A lone aspartate was the only acidic residue in the binding site on ZapA, a cell division protein from Bacillota. It shared a largely helical surface with several lysines and a run of aliphatic side chains.

The target sequence was: MVSRKKEIAKVAVEIFGEKYVIKGPEDPDYIQLLADRVDQKMHELSIKCPNLSVSKLAVLTAINLADELSKLQEDYDHLVNLLEEKKRLGSLEAEMGPRLRQSQAT

The starting design was a 68-residue minibinder: SSLEEDIEDFIEMFENSIDKLESGPNEDLLEQWSQVFFGESADKKDVIAALRRAIKILRKLLRELRNS

Folding the sequences together gives this model.
């Protein structure tokens, strides 16, 4: 299937009662999905932290999303380190195994 | 600016929250930030770590805004 790419889209979205036009090369449905996710997060946080202005609520939402991304990045880095250590140990065992067996045979 | 002021206000709020949590029991404050950062109850150590990460993010953002 051949996908169309690199069209500049203008997408009208609504986030926490405010309307925006987002311009970019992304699929319009994806831009709408992102806007809906931000809107949902802002509503959730407004319940947990009542009495924030809309601008402060937007900042808190950005902080919350950045923290989630930072935790995911940390998990990714940890996983990469475990895989590299596993490869290093496997390579060491393969290199030493034949040498050790030959030495013991003599 | 209004964005800079909001960022500064959050840094102060988070610093004050850490100080309160480290000074003694504060179950309401702990539960509030647990729900914000974890979506569930979390222990004090994890909530303080989340508040510190948020401050670090905000301080970096503030530097970028001032240097632009």
């Amino acid at each position: 299937m051949v996908s169309r790419k690199k069209e500049i889209a203008k997408v009208a979205v609504e986030i926490f009662g405010e309307k925006y036009v987002i311009k970019g090369p992304e699929d319009p449905d994806y831009i709408q999905l992102l806007a809906d996710r931000v809107d949902q997060k802002m509503h959730e946080l407004s319940i947990k932290c009542p009495n924030l202005s809309v601008s402060k609520l937007a900042v808190l939402t950005a902080i919350n999303l950045a923290d989630e991304l930072s935790k995911l990045q940390e998990d990714y880095d940890h996983l990469v380190n475990l895989l590299e250590e596993k490869k290093r140990l496997g390579s060491l065992e393969a290199e030493m195994g034949p040498r050790l067996r030959q030495s013991q045979a003599t | 600016s209004s964005l800079e002021e909001d960022i500064e206000d959050f840094i102060e709020m988070f610093e004050n929250s850490i100080d309160k949590l480290e000074s003694g029991p504060n179950e309401d404050l702990l539960e509030q930030w647990s729900q914000v950062f974890f979506g569930e109850s979390a222990d004090k150590k994890d909530v303080i770590a989340a508040l510190r990460r948020a401050i670090k993010i905000l301080r970096k953002l503030l530097r970028e805004l001032r240097n632009s």

Structures and effects on binding were all predicted computationally, and none was measured. Each mutant was compared with the baseline, the best design up to that point.

In the starting model, binder helix 1 paired D6 and D9 with target K56 and laid F10 and F14 against the target's aliphatic surface. Helix 2 reached target L45, K48, N64 and K71. Helix 3 met target I63 and A66, and its R53 formed a salt bridge with the lone aspartate, D67.

## Positions 37, 39 and 53

F37->N + G39->E + R53->K was predicted to impair binding severely. In the baseline, binder F37 made a backbone hydrogen bond to target K71, the loop residue G39 grazed target K48, and R53 paired with target D67. The mutant could not be placed reliably on the target, so the losses of an aromatic ring, a flexible glycine and an arginine could not be told apart.

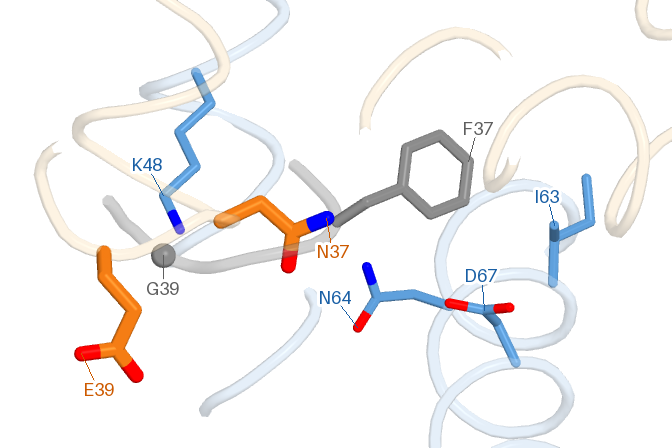
F37->N + G39->E, laid onto the earlier design's pose, with old side chains in gray, new ones in orange and target K48, I63, N64 and D67 in blue. The close-ups each come from a single predicted structure, whose polar contacts are dashed; only those that persist from model to model count as bonds in the text.

## Tyrosine at 37

With F37->Y alone, predicted binding was much weaker. Tyrosine adds only a hydroxyl and can make the same backbone hydrogen bond to target K71, yet no dependable complex emerged. The contacts did not explain this, although the ring may have occupied a space too tight or too nonpolar for the addition.

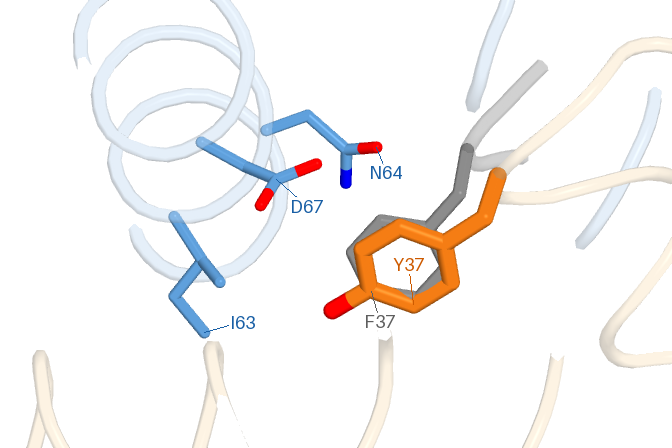
F37->Y beside target I63, N64 and D67.

## Positions 9, 35 and 57

D9->Q + Q35->D + I57->Y was expected to hurt binding. On helix 1, Q9 offered target K56 a hydrogen bond in place of the aspartate's salt bridge and packing. On helix 2, D35 kept the existing contacts with target K48 and added a salt bridge. Y57 extended its packing from target A66 to I63, which binder F37 also gained. The lost charge pair at K56 may have outweighed these additions, but no edit was tested separately.

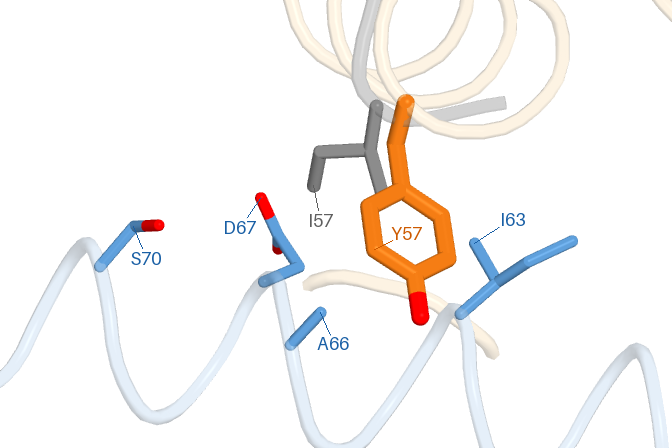
I57->Y with target I63, A66, D67 and S70.

## Isoleucine at 58

Computed binding went down with L58->I. The helix 3 leucine had packed against target I63, whereas the mutant's placement was uncertain. Since the two residues are isomers, shape was the likelier cause: isoleucine branches close to the backbone, where it may have crowded its neighbours.

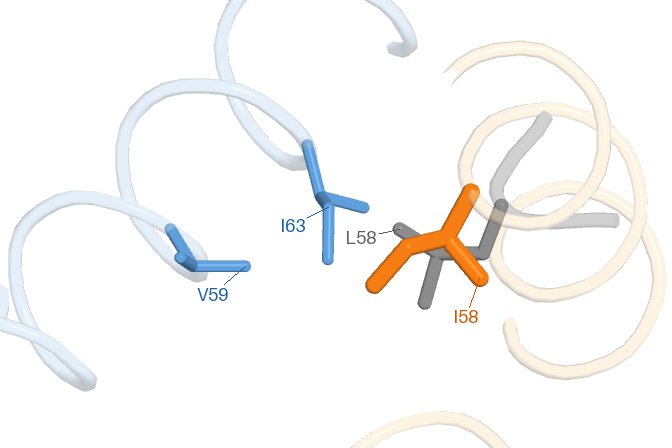
L58->I facing target V59 and I63.

## Positions 3, 10 and 38

L3->F + F10->Q + F38->Y was predicted to diminish binding sharply. Binder L3 and F38 had only brushed target V59 and K71, respectively, but F10 had covered target K56, V59, L60 and I63. No trustworthy pose remained. A polar amide on that greasy patch was the obvious suspect, though the other edits could have contributed.

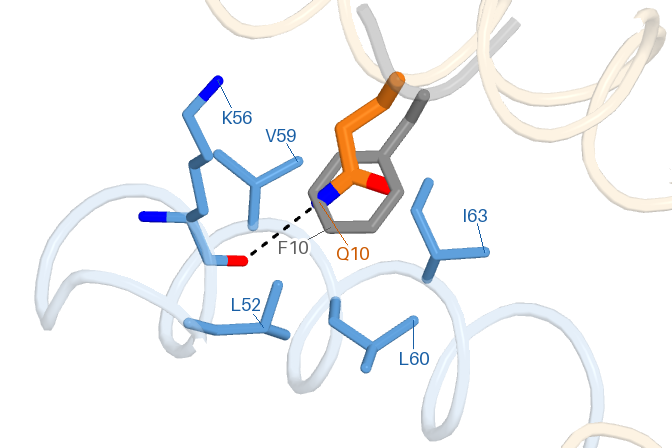
F10->Q among target L52, K56, V59, L60 and I63.

## Threonine at 10

F10->T also made predicted binding far weaker. The phenylalanine's broad packing gave way to a complex that could not be modelled with confidence. This single edit showed that position 10 mattered in its own right, probably because a short, partly polar side chain covered the target's hydrophobic surface poorly.

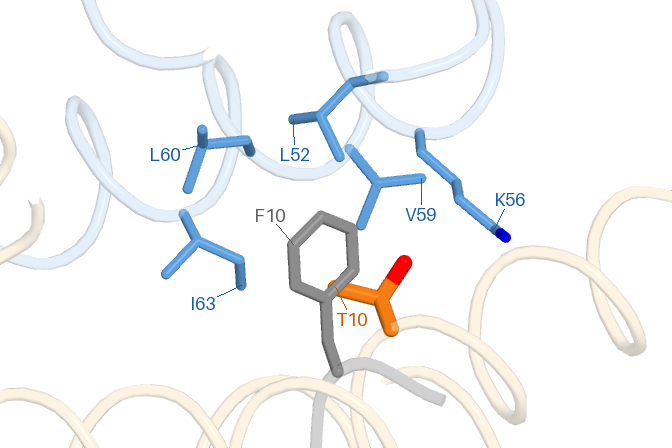
F10->T with target L52, K56, V59, L60 and I63.

## Tyrosine at 36

V36->Y was expected to hurt binding badly. The helix 2 valine had rested on target L45 while its backbone hydrogen-bonded to target N64, and the mutant found no well-defined position. A side chain whose backbone lies so near the target may have had little room to grow.

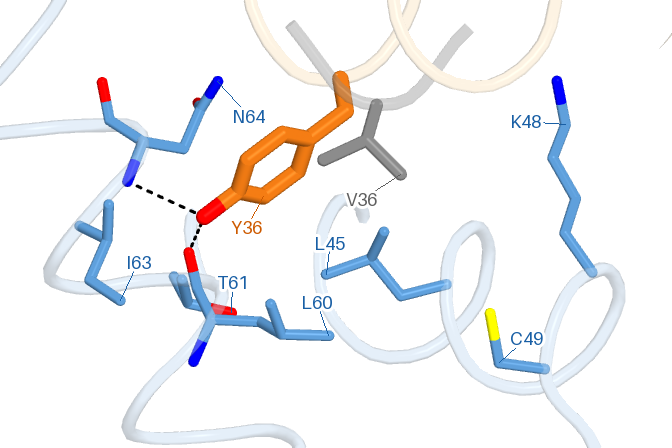
V36->Y surrounded by target L45, K48, C49, L60, T61, I63 and N64.

## Glutamine at 53

For R53->Q, computed binding went down. The arginine had formed a salt bridge with target D67 and packed against target K71 despite their like charges. Neutral glutamine removed both the attraction and the repulsion, and the binding mode became uncertain, suggesting that the bridge was worth more than the repulsion cost.

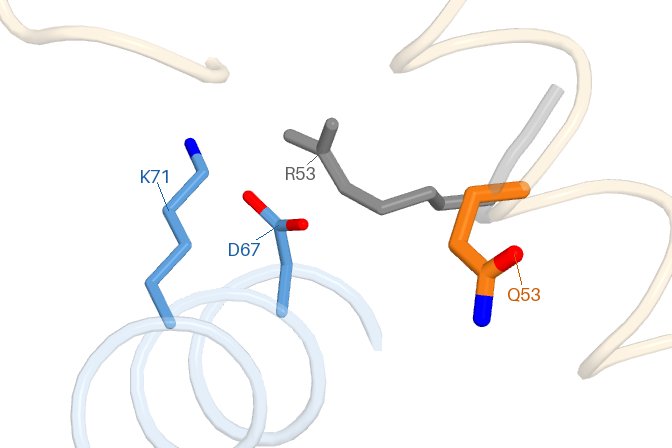
R53->Q near target D67 and K71.

## Positions 46, 57 and 61

D46->E + I57->H + L61->M was predicted to improve binding. All three edits lay on helix 3, and position 46 made no lasting contact before or after. H57 kept the packing on target A66 and added D67, a neighbour plausibly better suited to a polar ring than to isoleucine. Flexible M61 reached target A62 and I63, where leucine had made no stable contact. Either gain could have been responsible, and all three edits entered the baseline.

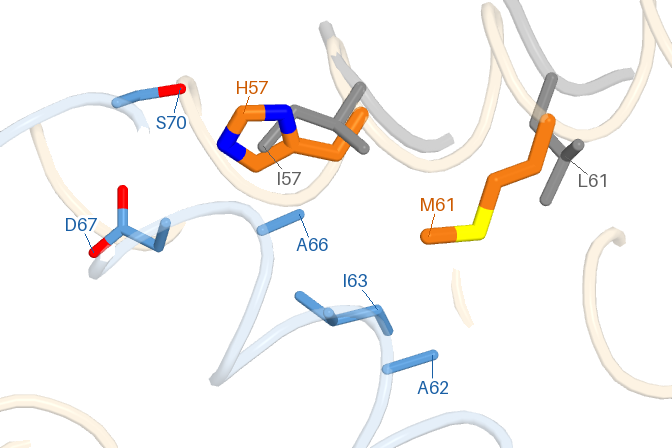
I57->H + L61->M along target A62, I63, A66, D67 and S70.

## Positions 7, 53 and 61

Predicted binding was far weaker after I7->V + R53->E + M61->L. V7 lost a faint touch on target V59, E53 lost the salt bridge to target D67, and L61 lost the packing on target A62 and I63. Binder H57 also came away from target A66 and D67, although F37 regained its backbone bond to target K71. Repulsion between E53 and target D67 may have helped displace helix 3, but the charge reversal was not isolated.

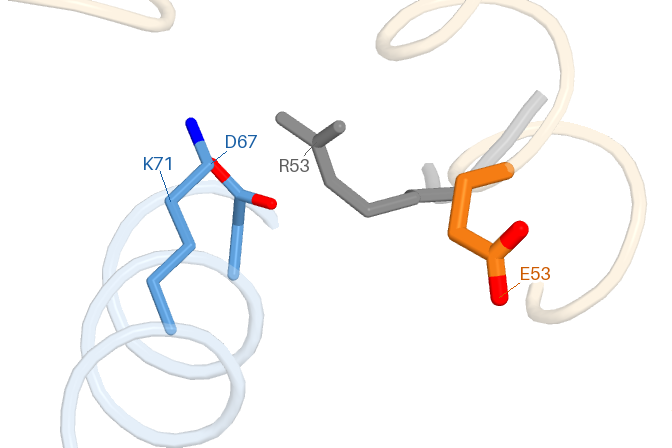
R53->E beside target D67 and K71.

## Histidine at 37

F37->H was predicted to impair binding greatly. In this baseline the phenylalanine only skimmed target I63, N64, D67 and K71, yet the mutant yielded no reliable complex. Such light contacts did not account for the result. As with tyrosine, the ring was more polar, so F37 may have served a nonpolar packing role, perhaps within the binder itself.

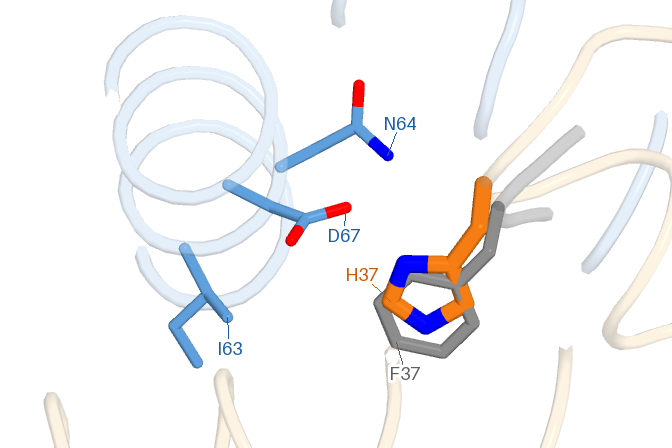
F37->H with target I63, N64 and D67.

## Positions 10, 36 and 37

Computed binding went down steeply with F10->L + V36->F + F37->L. Binder F10 had packed on target K56, V59 and L60, V36 had held its backbone bond to target N64, and F37 had lain lightly on the surface. All three replacements were hydrophobic, but the mutant could not be positioned with any certainty. The ring at 36 recalled the earlier tyrosine, though neither leucine could be cleared of a share in the loss.

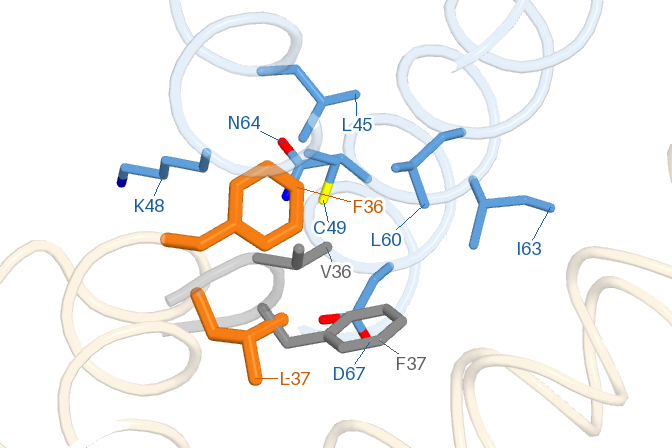
V36->F + F37->L against target L45, K48, C49, L60, I63, N64 and D67.

## Positions 10, 32 and 54

F10->I + Q32->M + A54->G was predicted to boost binding. I10 packed only on target K56, but binder I7 and F14 took up V59 and L60, which the phenylalanine had covered. On helix 2, M32 packed against target C49, where glutamine had merely grazed K48 and C49. G54, like the alanine before it, hardly touched target I63. Nonpolar coverage appeared to have been shared out and extended, though no one edit could be credited. All three were carried forward.

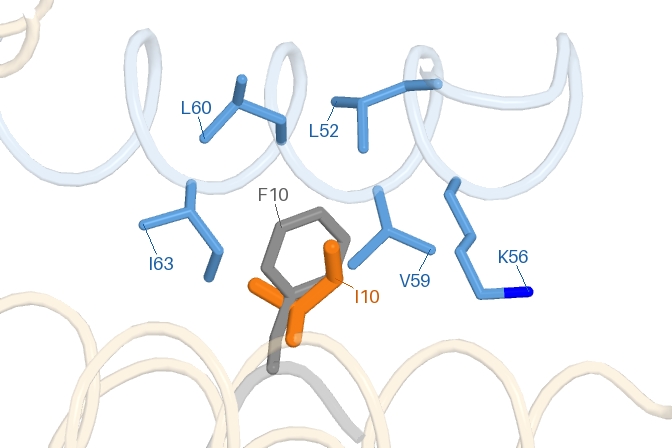
F10->I among target L52, K56, V59, L60 and I63.

## Positions 3, 36 and 57

L3->I + V36->M + H57->K left predicted binding much weaker. I3 brushed target S55 as well as V59. M36 retained target L45 and the backbone bond to N64, trading packing on K48 for L60 and N64. K57 stayed on target A66 and replaced packing on D67 with a salt bridge, adding a hydrogen bond to S70. Binder F14, W33 and F37 gained contacts too. These gains did not explain the outcome; possible causes included crowding at 36 and a further positive charge near binder R53.

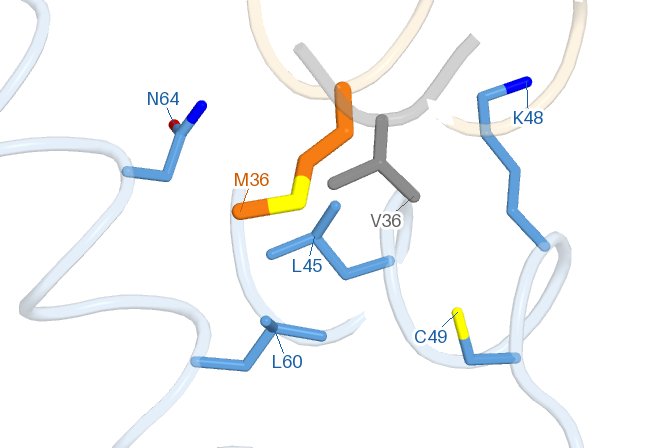
V36->M with target L45, K48, C49, L60 and N64.

## Alanine at 58

L58->A was expected to help binding. Alanine still packed against target I63, while binder F14 gained contact with that residue and H57 formed a hydrogen bond to target D67. The smaller side chain may have let its neighbours settle closer, consistent with the crowding proposed for isoleucine. The edit joined the baseline.

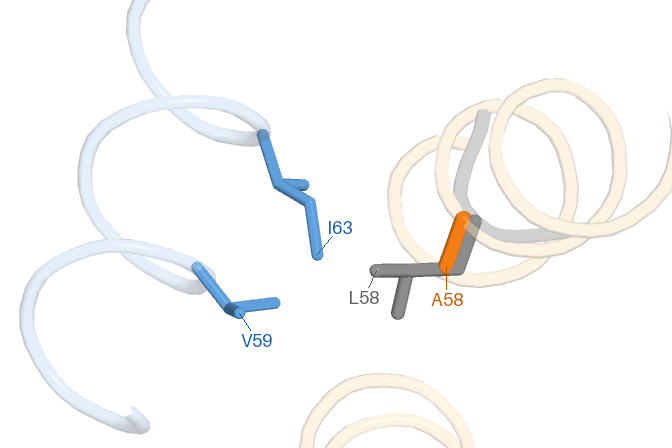
L58->A facing target V59 and I63.

## Methionine at 58

With A58->M, computed binding went down. Methionine also touched target I63, but binder F14 lost its packing there and H57 lost its hydrogen bond to target D67. Restoring bulk thus removed the very contacts that had come with alanine, supporting a steric explanation, and A58 was retained.

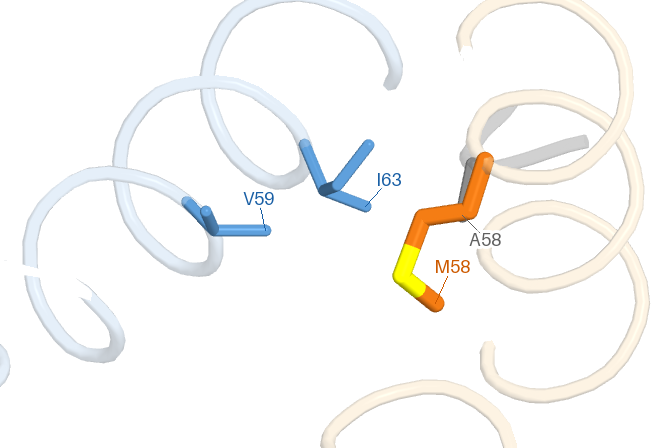
A58->M facing target V59 and I63.

## The resulting design

The best design carried F10->I + Q32->M + D46->E + A54->G + I57->H + L58->A + L61->M. Its interface was modelled with confidence, and its predicted binding was far stronger than that of the starting design.

Its sequence was: SSLEEDIEDIIEMFENSIDKLESGPNEDLLEMWSQVFFGESADKKEVIAALRRGIKHARKMLRELRNS

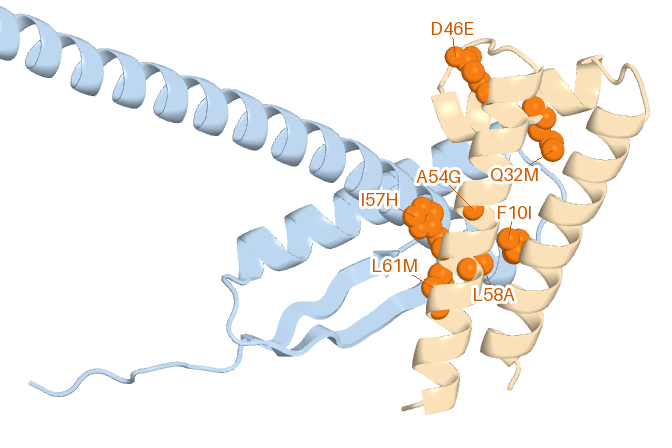
The final complex, with the target in pale blue, the binder in pale orange and side chains that differ from the start as orange spheres.

The predictions favored a closely fitted hydrophobic centre, with binder I7, I10, F14 and A58 covering target V59, L60 and I63. Position 10 suited a sizeable nonpolar residue such as isoleucine or phenylalanine, and position 58 did best with small alanine. On helix 2, compact V36 held target L45 and N64, Q35 held K48, and M32 added nonpolar contact with C49. Phenylalanine was preferred at 37 despite its sparse contacts.

Complementary polar groups flanked this centre. Acidic binder D6 and D9 met target K56, although their separate contributions were untested, while R53 and H57 engaged target D67 through a salt bridge and a hydrogen bond. The predictions argued against polar residues at 10, larger ones at 36, replacement of F37, loss of the arginine at 53 and bulk at 58. Additional contacts alone did not ensure stronger predicted binding.